The surface this binder covers is a patch of helices and loops on a bacterial DUF3037 domain-containing protein. It mixes aromatic and small hydrophobic side chains with polar ones, including several arginines. The binder is a helical miniprotein of 69 residues.

Target sequence: MPVPNSFNYATVRVVPRVDRDEFVNAGVIVYSSEQNFLGARIEVNEARLRALWPALDVSMVERHLQAICRICVGDPAAGPIARLSKKERFYWLTAPRSAVIQISPVRTGLSSDPESLLNRLAQELVATV

Starting binder sequence: QSILSIMMKAKKIILRLNEKGDVSVEGLTEEEIKILKEVKKTFTKKDLEQMAEYDDDVPQIVKLLDELQ

At the start, the binder's helix 1 runs from target P80 and L84 past W92 to S98, while helix 3 lies against target H64, A67 and the stretch from A77 to I81. Each step mutates the baseline, meaning the best design so far. All structures and outcomes here come from computer prediction, and none from a laboratory measurement.

What does M8Y do in the binder's helix 1?

Result: Predicted affinity falls, and M8 stays. The methionine rests against target W92 and A95, whereas the tyrosine variant cannot be placed reliably on the target. A rigid ring may fit poorly where a flexible chain can settle.

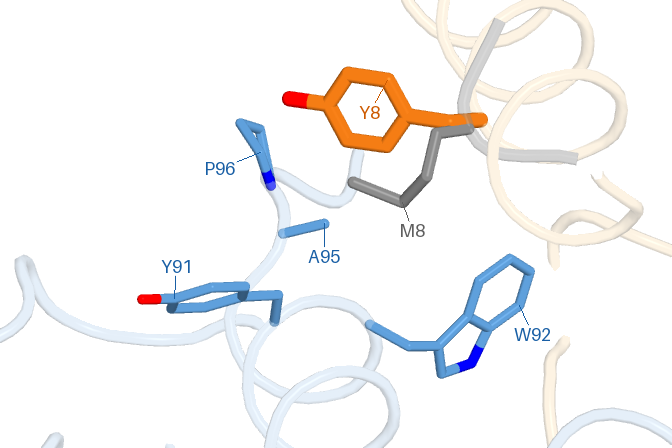
M8Y beside target Y91, W92, A95 and P96, with the old side chain in gray, the new one in orange and target residues in blue. In every panel, a dashed line is a polar contact in that particular model; a bond that most other predictions lack is treated as absent in the text.

How does K20I fare, farther along the same helix?

Result: Predicted affinity holds about level, so the baseline stands. Neither lysine nor isoleucine keeps up a contact with the target, which probably explains why losing the charge matters little.

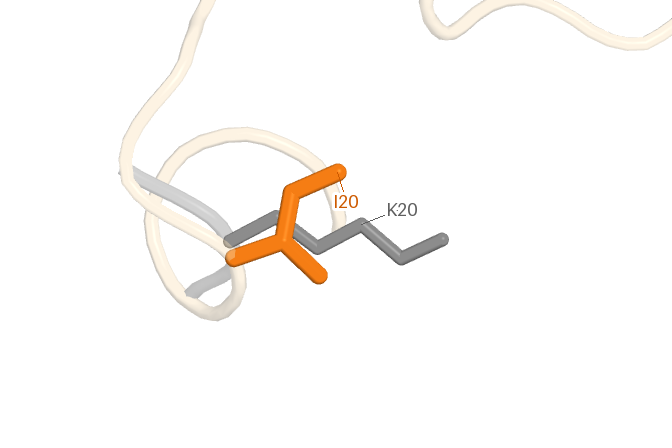
K20I, with no target residue near enough to show.

What happens with L4N, near the start of helix 1?

Result: Predicted affinity falls, and the mutation is dropped. Leucine nestles against target L84, E88 and W92, but with asparagine the binding arrangement becomes uncertain. A polar amide is likely a poor substitute in this largely greasy spot.

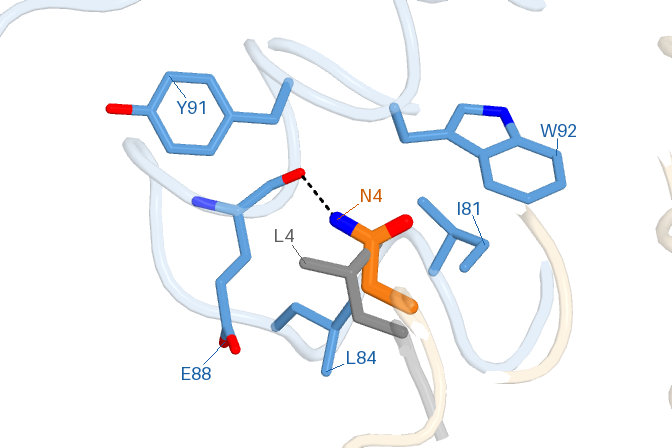
L4N among target I81, L84, E88, Y91 and W92.

What about M8R, which puts a long, charged side chain in helix 1?

Result: There is a fall in predicted affinity, so M8 remains. No dependable pose emerges to show what replaces methionine's contacts with target W92 and A95. Together, the tyrosine and arginine variants suggest that this site prefers a nonpolar side chain of moderate size.

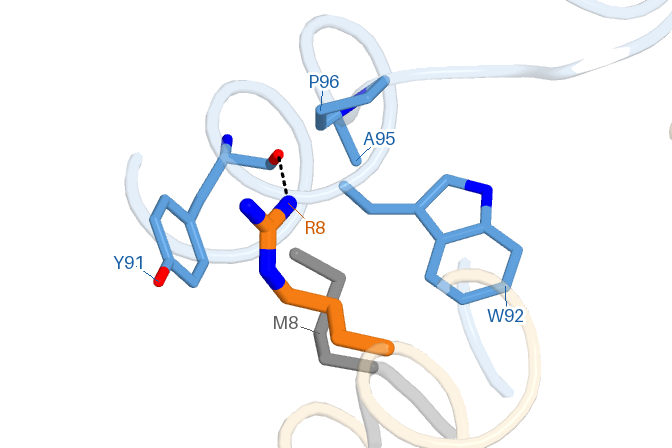
M8R next to target Y91, W92, A95 and P96.

What does Q50I bring to helix 3?

Result: Predicted affinity rises sharply, making this the new baseline. Glutamine hydrogen-bonds to the backbone of target A77 and touches G79, while isoleucine leans on A78 instead. Elsewhere, binder L4 gains target Y91 and binder Y54 gains target H64. Nonpolar packing here seems to be worth more than the hydrogen bond.

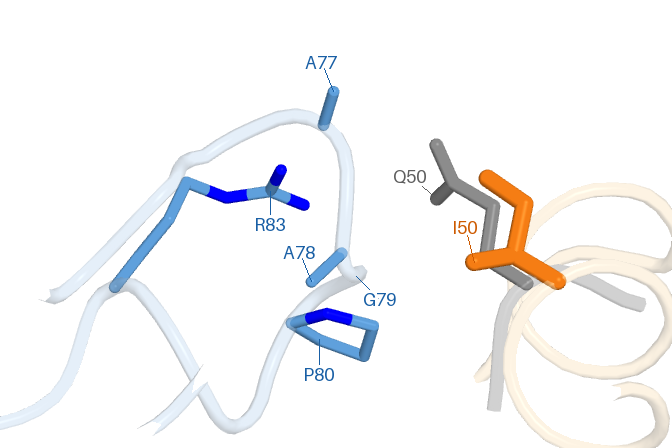
Q50I alongside target A77, A78, G79, P80 and R83.

How does the pair I50V/Y54F compare?

Result: Predicted affinity falls, and neither mutation is kept. Valine still reaches target A78. Phenylalanine, lacking tyrosine's hydroxyl, loses the hydrogen bond to the A78 backbone, along with packing against target H64, I71 and W92, though it picks up R70. That casts suspicion on Y54F, but the step does not separate the two mutations.

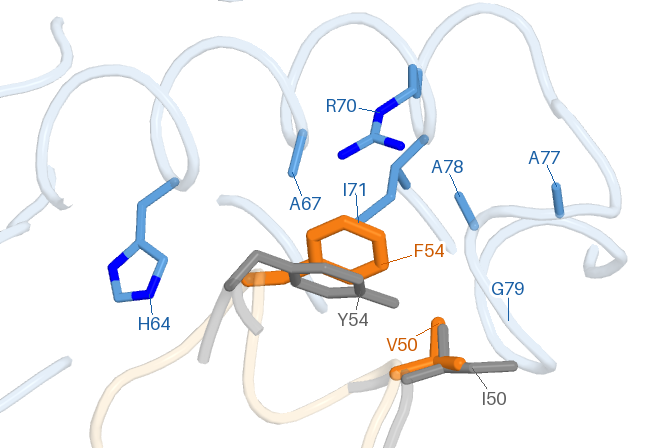
I50V/Y54F with target H64, A67, R70, I71, A77, A78 and G79.

Where does I50T lead?

Result: Predicted affinity is essentially unchanged, and I50 stays. Threonine sits against target A78 just as isoleucine does. Both branch close to the backbone, so that shape may matter more here than being entirely nonpolar.

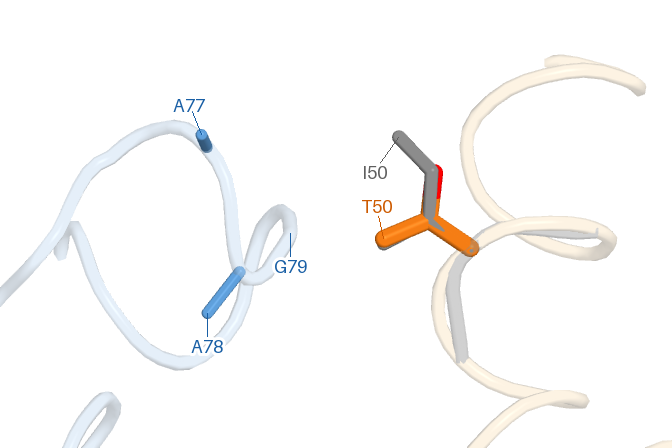
I50T near target A77, A78 and G79.

What comes of F43V, in a binder loop?

Result: Predicted affinity barely moves, leaving F43 in place. Valine gives up phenylalanine's contact with target P80. Meanwhile, binder M7 and K11 meet target W92, and binder Y54 trades target I71 and A78 for a hydrogen bond to R70. The changes may cancel, or the P80 contact may simply contribute little.

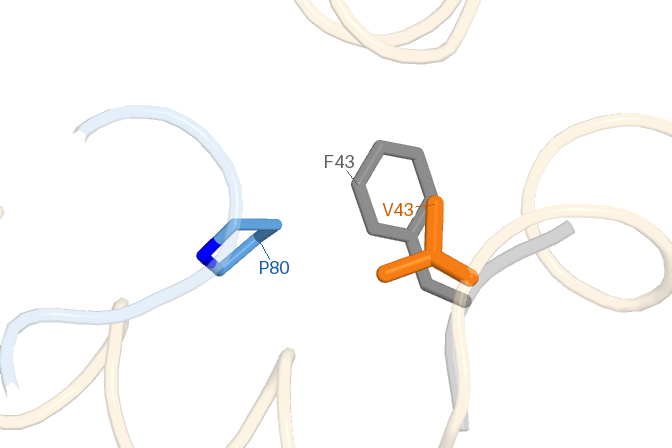
F43V beside target P80.

What is the effect of E53D, a shorter acid in helix 3?

Result: Predicted affinity stays about the same, as the baseline keeps E53. The backbone hydrogen bond to target H64 survives, and aspartate adds another to target R63, plus a salt bridge with it. Competition from water may leave little net gain from these polar contacts.

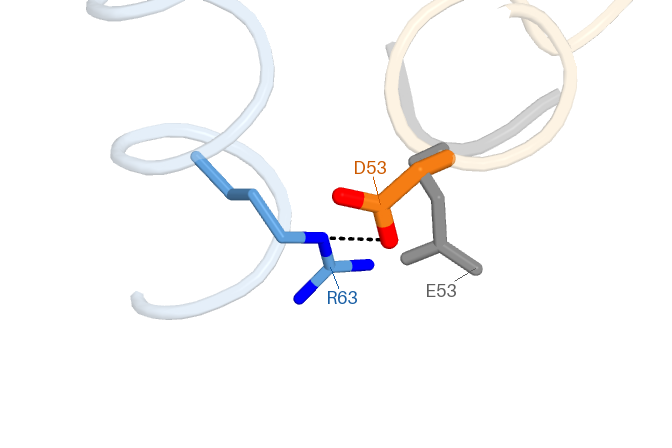
E53D beside target R63.

How does the design respond to M51V, also in helix 3?

Result: Predicted affinity falls steeply, and M51 is retained. Methionine spans target P80, I81 and W92, while the valine variant has no trustworthy placement. Valine is probably too short to bridge this hydrophobic patch, and it is also less comfortable in a helix.

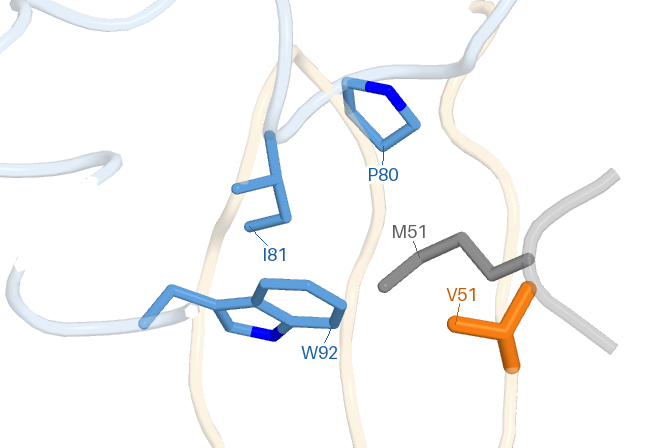
M51V laid onto the baseline's pose, with target P80, I81 and W92.

What does N18H change, late in helix 1?

Result: Predicted affinity shows no real shift, so N18 stays. Histidine remains against target S98 but lacks asparagine's hydrogen bond to it, suggesting that this bond is dispensable.

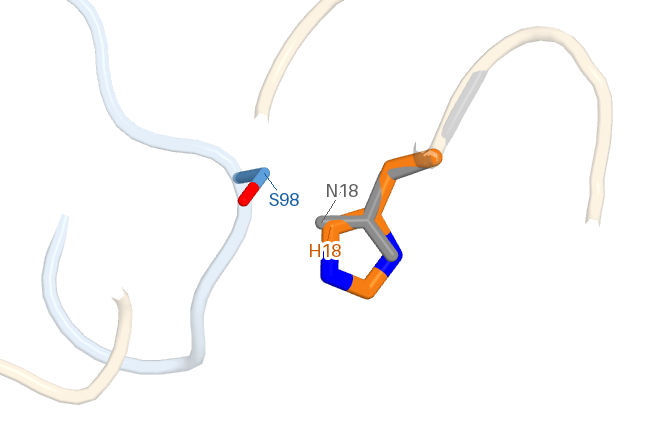
N18H next to target S98.

What follows from D56T, at the start of helix 4?

Result: Predicted affinity falls, and the baseline keeps D56. Aspartate lies against target A99, whereas threonine touches target H64 instead. The loss may reflect that shift, or aspartate's general ability to stabilize the beginning of a helix.

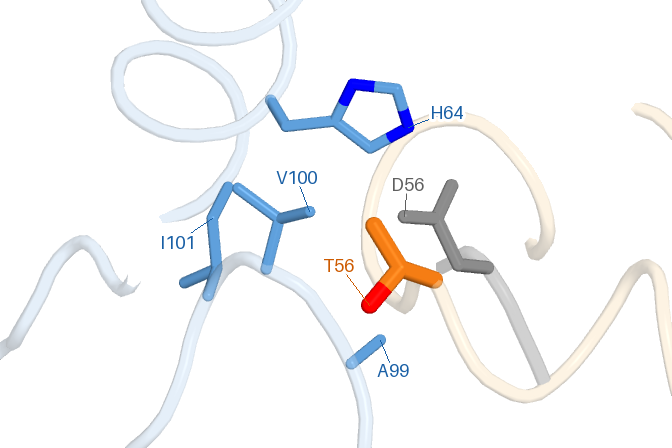
D56T with target H64, A99, V100 and I101.

And D55I, in the loop just before it?

Result: This mutation also makes predicted affinity fall and is discarded. Both side chains touch target W92. Binder M7 and K11 gain contacts with that tryptophan, but binder Y54 loses target I71 and W92, and binder I3 loses target L84. A branched hydrophobe in the loop may unsettle the packing around it.

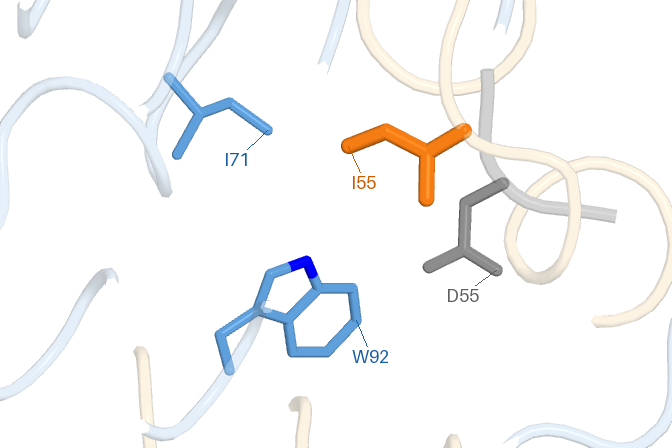
D55I near target I71 and W92.

What happens when K11L/Y54T alters helices 1 and 3 together?

Result: Predicted affinity rises, and both mutations join the baseline. Lysine holds a positive charge near target R97, while leucine removes that likely repulsion and packs against R97 and W92. Threonine keeps only target A67 from tyrosine's broad footprint.

The neighbors adjust too. Binder D55 swaps target W92 for a salt bridge with R97, binder M7 reaches W92, and binder D56 hydrogen-bonds to target H64, although binder L4 and M8 lose target Y91. Relief of the charge clash is a plausible explanation, but neither mutation can take the credit alone.

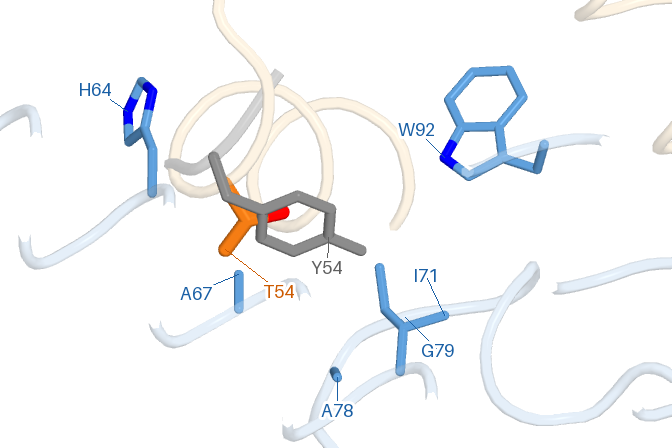
The Y54T part of K11L/Y54T, with target H64, A67, I71, A78, G79 and W92.

How about L11E/T54Y, which adds an acid and restores the tyrosine?

Result: Predicted affinity is about even, so L11 and T54 remain. Glutamate forms a salt bridge with target R97 and a hydrogen bond to W92, and tyrosine recovers target H64, I71 and A78. However, binder D55 loses its own bridge to R97 and binder M7 leaves W92, so gains and losses may balance. Since this design matches one that beats K11 with Y54, replacing the lysine looks helpful.

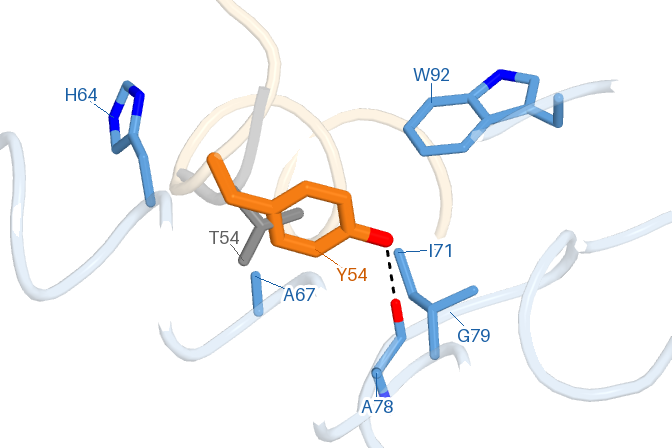
The T54Y part of L11E/T54Y, with target H64, A67, I71, A78, G79 and W92.

What does E53P do to helix 3?

Result: Predicted affinity falls, and E53 is kept. The backbone hydrogen bond to target H64 persists, but binder D57 loses its bond to the backbone of target A99. Aspartate is tolerated at this position, so proline's constraint on the backbone is a likely cause, though the lost charge could also matter.

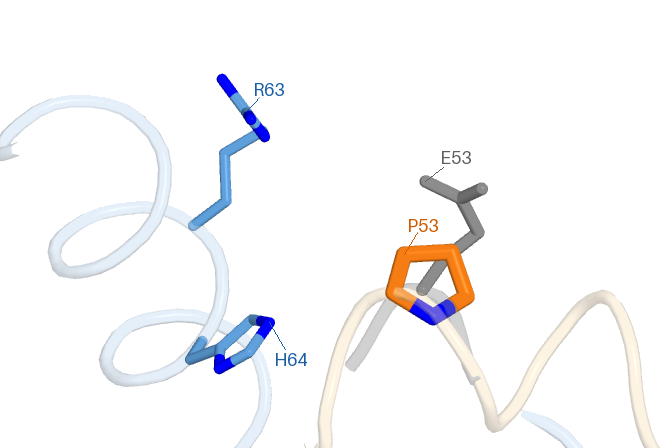
E53P beside target R63 and H64.

How does P59A play out in helix 4?

Result: Predicted affinity rises, and A59 enters the baseline. Neither residue has a lasting contact with the target, so any effect appears indirect. Binder M51 gains target I81 and binder T54 gains packing and a backbone hydrogen bond with target H64, while binder D56 loses target H64, A99 and V100. Alanine may let the helix settle differently.

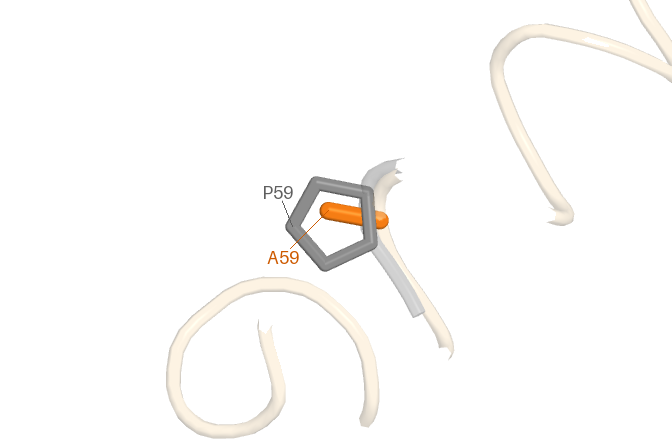
P59A, with no target residue within drawing range.

The best design overall carries K11L/Q50I/Y54T/P59A. Its predicted affinity is far above that of the starting binder, and its interface is modelled with confidence.

Final binder sequence: QSILSIMMKALKIILRLNEKGDVSVEGLTEEEIKILKEVKKTFTKKDLEIMAETDDDVAQIVKLLDELQ

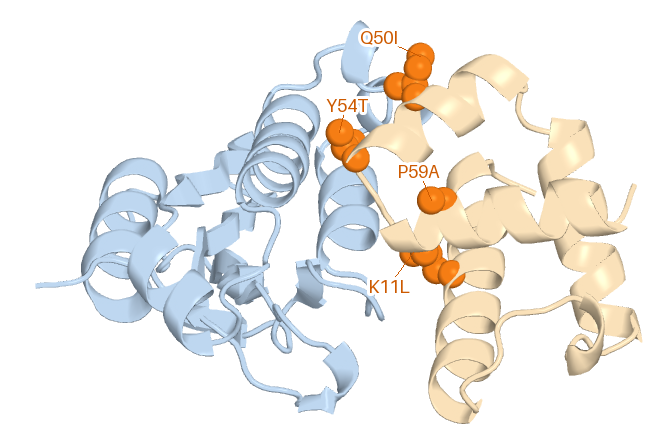
The whole final complex, with the target in pale blue, the binder in pale orange and the mutated side chains as orange spheres.

What the predictions favor on this target is hydrophobic cover around W92, supplied by binder L4, M7, M8, L11, M51 and V58. Leucine at binder position 4 and methionine at 8 and especially 51 outperform the replacements tried. Position 50 does well with isoleucine or threonine against target A78. Near target R97, the favored designs have leucine or glutamate at binder position 11, paired with threonine or tyrosine at 54, respectively.

At the polar edge, the predictions favor keeping binder D55 and D56, with neighboring D57 hydrogen-bonding to target S98 and A99, and they prefer alanine to proline at binder position 59. They argue against a small polar residue at 4, a bulky or charged one at 8, lysine at 11, a short branched side chain at 51 and proline at 53.